Researcher: The target is a transcriptional regulator, or possibly one domain of it.

Target sequence: MAGRNDPQGSNRDIRDDFRAEIREFLGTRRARVTPEQAGLPLYGGERRRVTGLRREEVALLAGISSEYYTRLERGNATGVSESVIEGIAQALQLDEAERIHLLDLLRGAGTTRPPRRRPAQKRVRPTVQRVLDSMAGTPAFILSGRGDNLAANHLGRALFSPVYADPVRPPNNARFVFLSPHATEFFRHWDEVAGDTVAMLRAEAGRDLYDRRLTDLIGELSTRSEEFRRRWAAHNVRIHTTGVKLLHHPVVGDLDLPFETFPLPDGPSQFLLTYTAEPHSPSQDALNLLASWAATNNDIKRSTPANNSKPADSAETPD

Starting 63-residue minibinder: MLLETITKEIGGYKVTIDLFNDDDDDDYLVIVFLKNLETGKEYLIIFRYDADDDELDVEVWTL

Here is the predicted structure of the unmutated complex.
């Protein structure tokens, strides 16, 4: 039997994301405070493998047990008292905004039911979305390190419209590459794209060991795609932040599109991906035709009121 | 951070291991693909080790 069976996967995903946010916040703040800054004695370097505070040192400074702090940092503590929160804030030398953020996180952890609010997934800021929307002639996307399409502009959604057939949201490039029957036609050099996709996922596993959505994605792709399994075992590690994407679009035909990738400062593993065409080329003509086609069809097929900033199920992602 | 990738054939299995470490902690993520070369059965095994808690979490996917 293939795959992992988790009948409560939706609720588990929400709790895991929430716990990951608590762990990331406390872990990064713990890492930035040295024992010297906290006034702790230094032991001649034996067993010290990190420069920041250990969990046991935070617990000591906060006046709580090491076991309790560890459960709290992992998001497994409920009913955390204000005095404990203040002790942790002092131990980690949090400023007022950080202290308020910690209180908000731990209030969420203290409920008997998961909050209806999403844990902090990397939501794209509205000002970033406005930049995407201002780039009307340039297909553009915000991607996660796992290849999730977190945002796209109109031309970007048109360019990668074949990704929309997958009902999973947010749309994911690795799922399209390995699970869609249309991917080998859409990517004219599919073998190269497949290898680059695996390399990207391997790199992301090294950036965030705790991203269970990533390892769930790896598991699903491994279960459903022999090509994914084979390429993971091949240990391809090349990662390309620039290059040319060779596409066959179902409406406008072939496009040779240079791409550029830019990391964003607001969260780990958010990237701006842009496509352009060589000026005065057949690809530029095809991209212009796609823009016209998308504007006409959008006006005819979908007259949806633009009044909801909630993520749509139909967001597309490029490779 | 990816520390090491190992691919070997041992005892009738093809084994691929990727070992990842957190730069700030002694935590590990290990991704293992196993293929029984005689039967063709394949498995994906994901280990997560948390050094501070001394906890090992193991997930097995039958492929």
């Amino acid at each position: 039997m293939a795959g992992r069976n988790d009948p409560q996967g939706s609720n588990r995903d929400i709790r895991d994301d929430f716990r990951a946010e608590i762990r990331e916040f406390l872990g990064t703040r713990r890492a930035r405070v040295t024992p010297e800054q906290a006034g702790l004695p230094l032991y001649g370097g034996e067993r010290r493998r990190v420069t920041g505070l250990r969990r046991e040192e935070v617990a000591l400074l906060a006046g709580i047990s090491s076991e309790y702090y560890t459960r709290l940092e992992r998001g497994n503590a409920t009913g955390v008292s204000e005095s404990v929160i203040e002790g942790i804030a002092q131990a980690l030398q949090l400023d007022e905004a950080e202290r308020i953020h910690l209180l908000d996180l731990l209030r969420g952890a203290g409920t008997t039911r998961p909050p209806r609010r999403r844990p902090a997934q990397k939501r794209v800021r509205p000002t970033v979305q406005r930049v995407l929307d201002s780039m009307a002639g340039t297909p553009a996307f915000i991607l996660s390190g796992r290849g999730d399409n977190l945002a796209a502009n109109h031309l970007g959604r048109a360019l990668f419209s074949p990704v929309y057939a997958d009902p999973v949201r947010p749309p994911n490039n690795a799922r399209f590459v390995f699970l869609s029957p249309h991917a080998t036609e859409f990517f004219r050099h599919w073998d190269e794209v497949a290898g680059d996709t695996v390399a990207m996922l391997r790199a992301e596993a090294g950036r965030d060991l705790y991203d269970r959505r990533l390892t769930d994605l790896i598991g699903e792709l491994s279960t459903r795609s022999e090509e994914f399994r084979r390429r993971w075992a091949a240990h391809n590690v090349r990662i390309h932040t620039t290059g040319v994407k060779l596409l066959h679009h179902p409406v406008v035909g072939d496009l040779d599109l240079p791409f550029e990738t830019f990391p964003l400062p607001d969260g780990p593993s958010q990237f701006l991906l842009t496509y352009t065409a060589e000026p005065h080329s057949p690809s530029q003509d095809a991209l212009n035709l796609l823009a016209s086609w998308a504007a006409t069809n959008n006006d005819i097929k979908r007259s949806t009121p633009a009044n909801n900033s909630k993520p749509a199920d139909s967001a597309e992602t490029p490779d | 951070m990816l520390l090491e990738t190992i691919t070997k054939e041992i005892g009738g299995y093809k084994v691929t291991i990727d070992l990842f470490n957190d730069d700030d902690d002694d935590d590990y993520l290990v991704i293992v693909f196993l293929k029984n070369l005689e039967t063709g059965k394949e498995y994906l095994i994901i280990f997560r080790y948390d050094a501070d808690d001394d906890e090992l979490d193991v997930e097995v996917w039958t492929l």

What is the site like?

Modeller: It is mostly helical, and the binder's strands lie across it. Target Leu209, Tyr210, Ile218 and Trp232 offer nonpolar surface amid charged Arg202, Arg212, Asp216 and Arg229. All structures and binding effects here are computed, reflecting a prediction model's judgement of the interface rather than measurement.

Researcher: How does a candidate with M1V, D18F, R48Y and D53Y fare?

Modeller: Binder Met1 makes a backbone hydrogen bond with target Gly206. Binder Asp18 pairs with target Arg202 and hydrogen-bonds to Trp232, while binder Arg48 bonds to target Thr215 and the Leu209 backbone. Binder Asp53 has no lasting contact. Predicted affinity decreases sharply, with no reliable placement, plausibly because aromatic rings cannot reproduce those polar links.

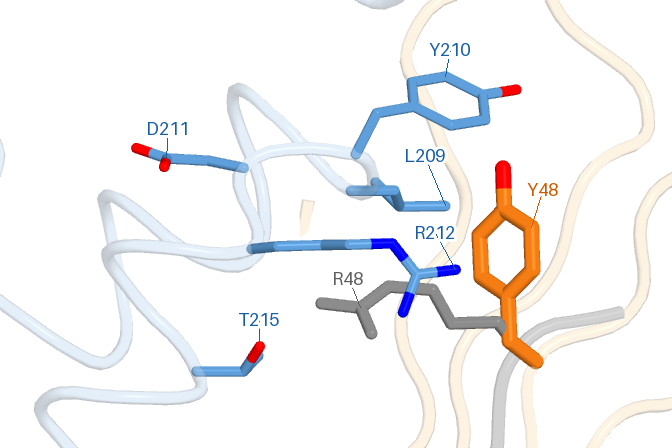
R48Y near target Leu209, Arg212 and Thr215, with the old side chain gray, the new one orange and target residues blue. Throughout, dashed lines are the polar contacts of just the one model drawn; the text goes by what most predictions agree on, which may be fewer bonds.

Researcher: What about E42Y, D50K, D52M and W61L?

Modeller: Binder Glu42 forms a salt bridge with target Arg229, and binder Trp61 rests against target Arg4, Asp216 and Gly219. Neither aspartate engages steadily. The candidate scores below the parent sequence, our best design so far. Its position is uncertain, but losing the bridge or the large ring may matter.

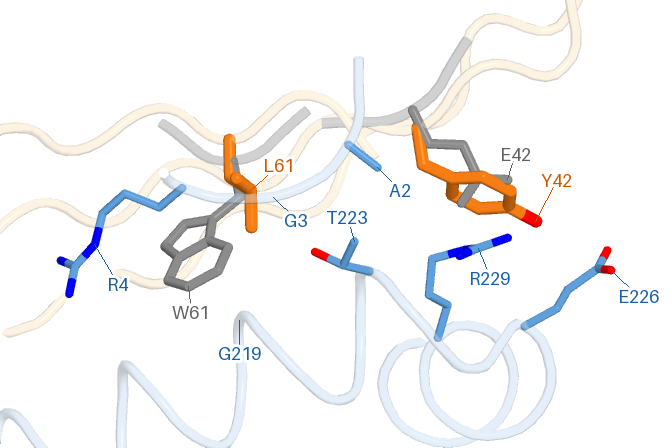
W61L and E42Y with target Arg4, Gly219 and Arg229.

Researcher: And L2F, D25E, L29F and L63A?

Modeller: Binder Leu2 and Asp25 only graze the target. Binder Leu29 meets target Leu209, and binder Leu63 covers target Ser222, Thr223 and Arg229. This scores far below the parent sequence and finds no convincing pose. Resizing the packed leucines may spoil their fit.

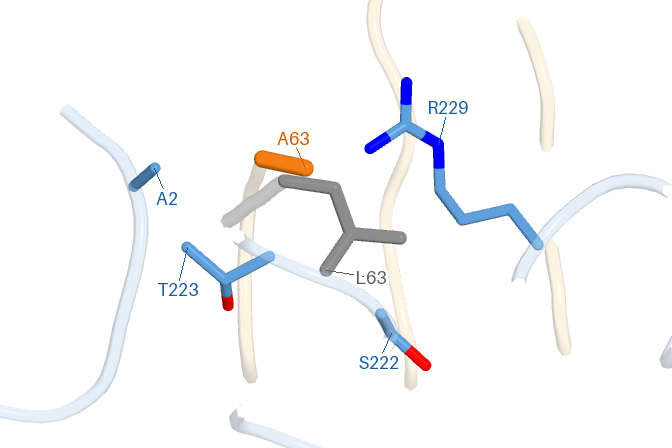
L63A with target Ser222, Thr223 and Arg229.

Researcher: What does R48K do alone?

Modeller: Besides hydrogen-bonding, binder Arg48 on strand 4 lies against target Arg212 and Thr215. Predicted affinity decreases, and the placement is unresolved. Lysine keeps the charge, so arginine's reach and branched hydrogen-bonding group probably count.

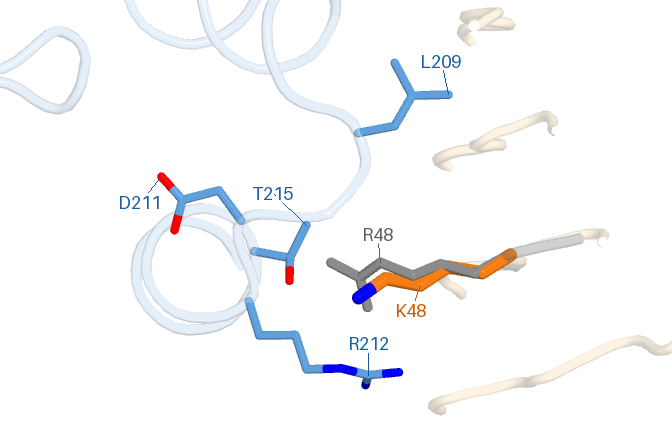
R48K with target Leu209, Asp211, Arg212 and Thr215.

Researcher: And T16N?

Modeller: Binder Thr16, on strand 2, just brushes target Ala233. Predicted affinity increases greatly, making this the parent sequence. Binder Asn16 settles against target Ala233 and hydrogen-bonds to His235, probably because its amide reaches farther than threonine's hydroxyl.

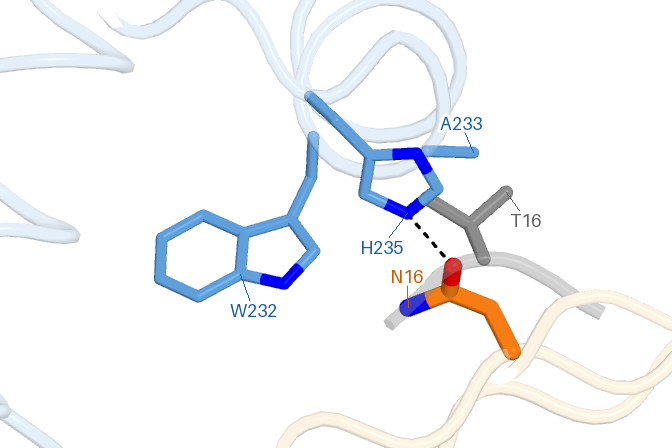
T16N with target Trp232, Ala233 and His235.

Researcher: What happens with N21S, D24N, E59K and W61Y?

Modeller: Binder Asn21 skims target Leu209, and binder Asp24 pairs with target Arg30 and Arg55. On strand 5, binder Glu59 bridges to target Arg212 but sits near negative Asp216, while binder Trp61 touches target Gly3, Arg4 and Gly219. The candidate scores above the parent sequence and replaces it.

In a shifted pose, binder Lys59 pairs with target Asp216, and binder Tyr61 rests on target Gly219. Binder Ser21 stays marginal, Asn24 loses the salt bridges, and Phe20 and Glu42 shed some packing. Turning repulsion into attraction may help, though no mutation is isolated.

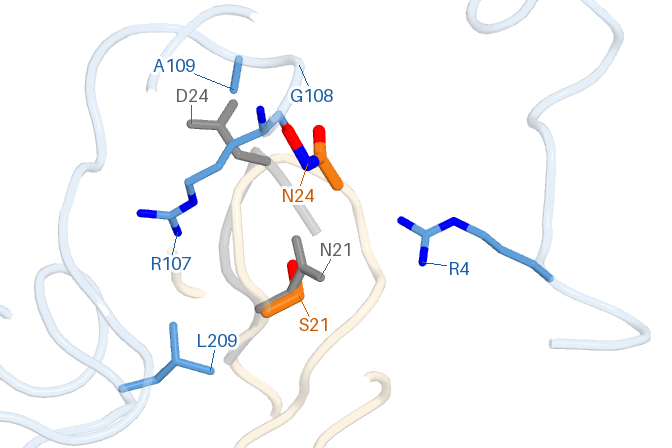
D24N and N21S with target Ala109 and Leu209.

Researcher: How about F20L, D25Y, D27W and L44H?

Modeller: Binder Phe20 covers target Ala205 and Gly206, binder Asp27 hydrogen-bonds to target Tyr210, and binder Leu44 meets target Ile218. Binder Asp25 has no stable partner. Predicted affinity decreases steeply, leaving no trustworthy pose. Disrupted nonpolar packing or a lost hydrogen bond could be responsible.

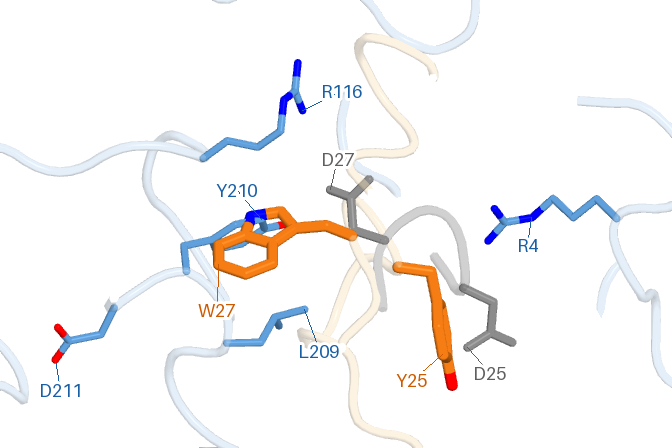
D27W and D25Y with target Leu209, Tyr210 and Asp211.

Researcher: And L19I, D26E, F47L and L56W?

Modeller: None of these binder positions touches the target consistently. Predicted affinity increases, and this becomes the parent sequence. The pose moves, but the replacements also lack steady contacts, so the gain is unexplained.

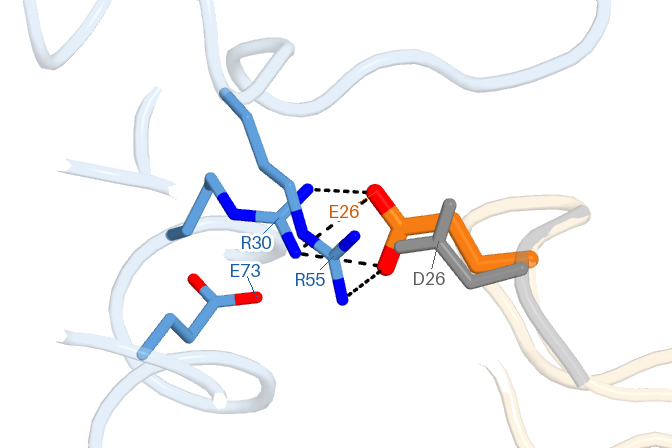
D26E with target Arg30, Arg55 and Glu73.

Researcher: What comes of T5Q, D18E, D50W and D52K?

Modeller: Binder Asp18 holds target Arg202 and Trp232. Binder Thr5 and Asp52 make glancing contacts, and Asp50 nothing steady. The candidate scores below the parent sequence. Yet binder Glu18 keeps those partners, it and Gln5 bond to target His235, and binder Trp50 meets target Tyr210. The pose shifts and binder Phe33 leaves target Arg229, which may offset the additions.

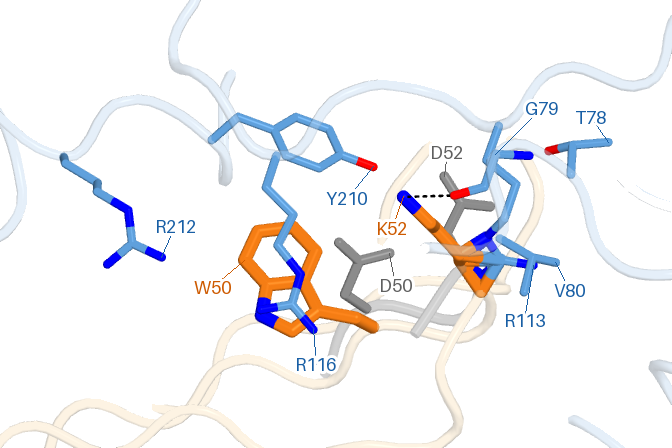
D52K and D50W with target Tyr210 and Arg212.

Researcher: What about D25G?

Modeller: Binder Asp25 sits in a loop without a regular target partner. Predicted affinity is essentially unchanged, so the parent sequence stays. Despite a shifted pose, glycine is equally unengaged, suggesting this side chain is dispensable.

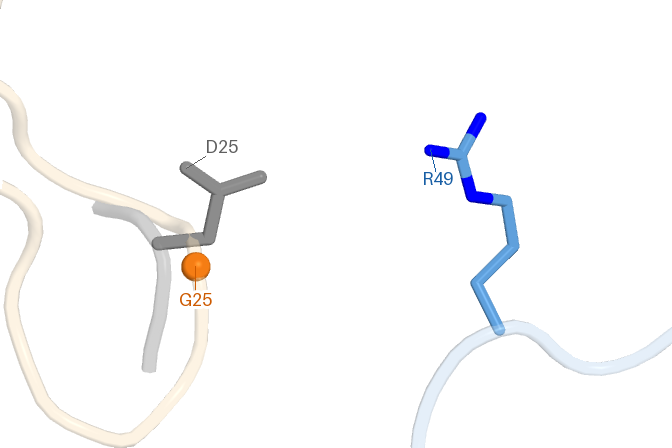
D25G with target Arg49.

Researcher: And F20M, E26L, F33Y and R48Q?

Modeller: Binder Phe20 covers target Ala205 and Gly206, and binder Phe33 nestles among target Ser222, Arg229 and Trp232. Binder Arg48 now also bonds to target Asp211's backbone, while binder Glu26 is unengaged. The result scores far below the parent sequence.

With the pose altered, binder Met20 keeps its packing and Leu26 stays free, but Tyr33 disengages and Gln48 retains only the bond to target Leu209. Binder Lys59 also nears positive target Arg212. The added hydroxyl may fit poorly, and glutamine probably cannot sustain arginine's network.

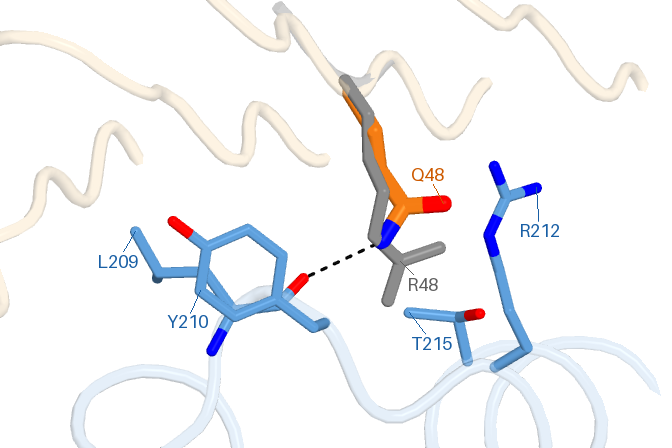
R48Q with target Leu209, Arg212 and Thr215.

Researcher: How do D27M, F33V, L44R and L63P fare?

Modeller: Binder Asp27 contacts target Tyr210, binder Leu44 meets target Ile218, and binder Phe33 and Leu63 share target Ser222 and Arg229. There is a large decrease in predicted affinity, with no dependable placement. Shrinking the ring, putting charge on a nonpolar patch or constraining the backbone could each contribute.

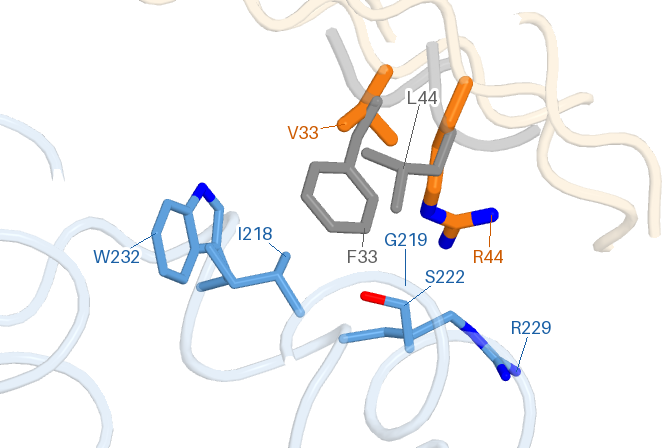
L44R and F33V with target Ile218, Ser222, Arg229 and Trp232.

Researcher: What about E26D, R48Y, Y61N and L63E?

Modeller: Binder Glu26 is free, and Arg48 grips the target's loop backbone. Binder Tyr61 covers target Gly219, and binder Leu63 the patch around target Thr223. This candidate scores far below the parent sequence.

Binder Asp26 stays free and Asn61 keeps its partner. Binder Tyr48 bonds to target Thr215 but misses the backbone, and binder Glu63 scarcely reaches the target. As the pose moves, binder Phe33 trades target Ser222 and Trp232 for Ala233, and binder Leu44 leaves target Ile218. These losses probably act together.

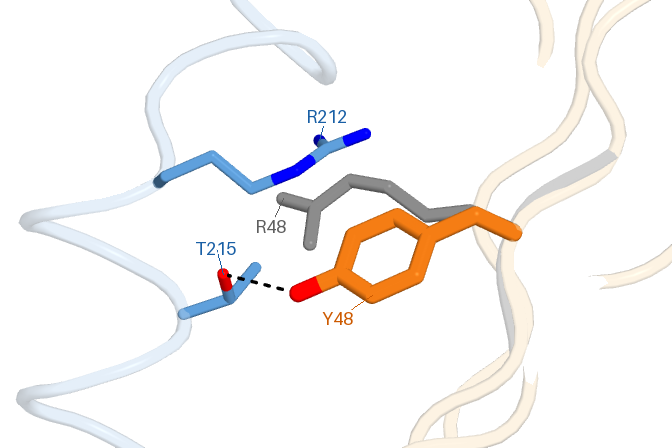
R48Y with target Arg212 and Thr215.

Researcher: And V32A?

Modeller: Binder Val32, on strand 3, has no persistent target contact. The candidate scores about level with the parent sequence and is not kept. Alanine is likewise uninvolved, which may explain the tolerance, although a shift brings binder Phe20 onto target Leu209.

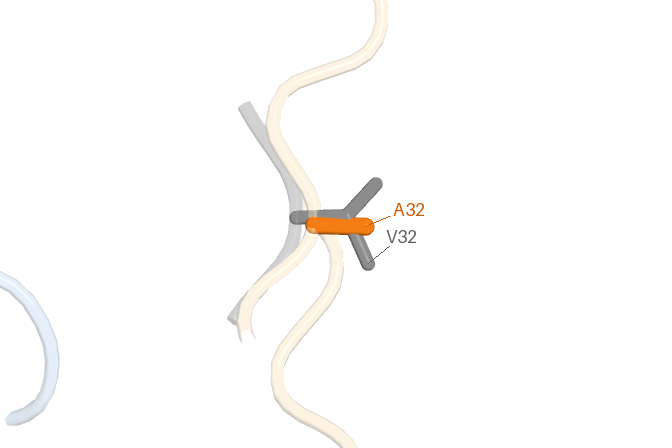
V32A, with no target residue close enough to draw.

Researcher: Which design is best overall?

Modeller: The one carrying T16N, L19I, N21S, D24N, D26E, F47L, L56W, E59K and W61Y. Its predicted affinity is far above the start's, and its interface is confidently modelled.

Final sequence: MLLETITKEIGGYKVNIDIFSDDNDEDYLVIVFLKNLETGKEYLIILRYDADDDEWDVKVYTL

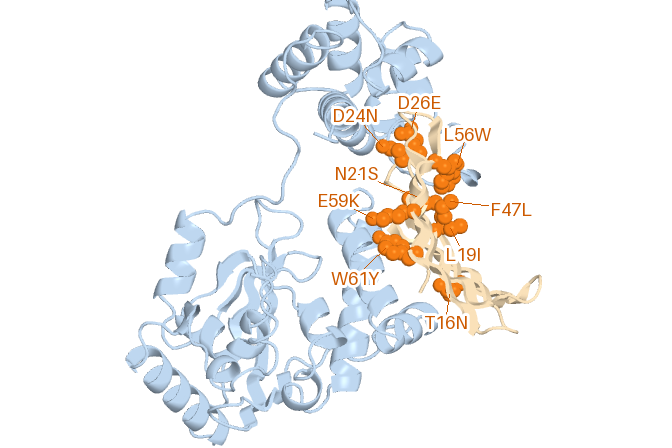
The final complex, with the target pale blue, the binder pale orange and side chains that differ from the start as orange spheres.

Researcher: What does this target want from a binder?

Modeller: The predictions favor a nonpolar face of binder Phe20, Leu29, Ile31, Phe33, Leu44, Ile46 and Leu63, with Tyr61 over target Gly219. Around it, binder Asp18, Glu42 and Asp57 pair with target Arg202, Arg229 and Arg212 respectively. Binder Lys59 complements target Asp216, binder Asp27 bonds to target Tyr210, and binder Met1's backbone bonds to target Gly206.

Single mutations support binder arginine over lysine at 48 and asparagine over threonine at 16, although Asn16 is not among the final design's main contacts. The predictions disfavor replacing binder Arg48 and, on evidence from combined mutations only, altering Phe33 or putting polar side chains at 44 and 63. Extra contacts alone do not ensure higher predicted affinity.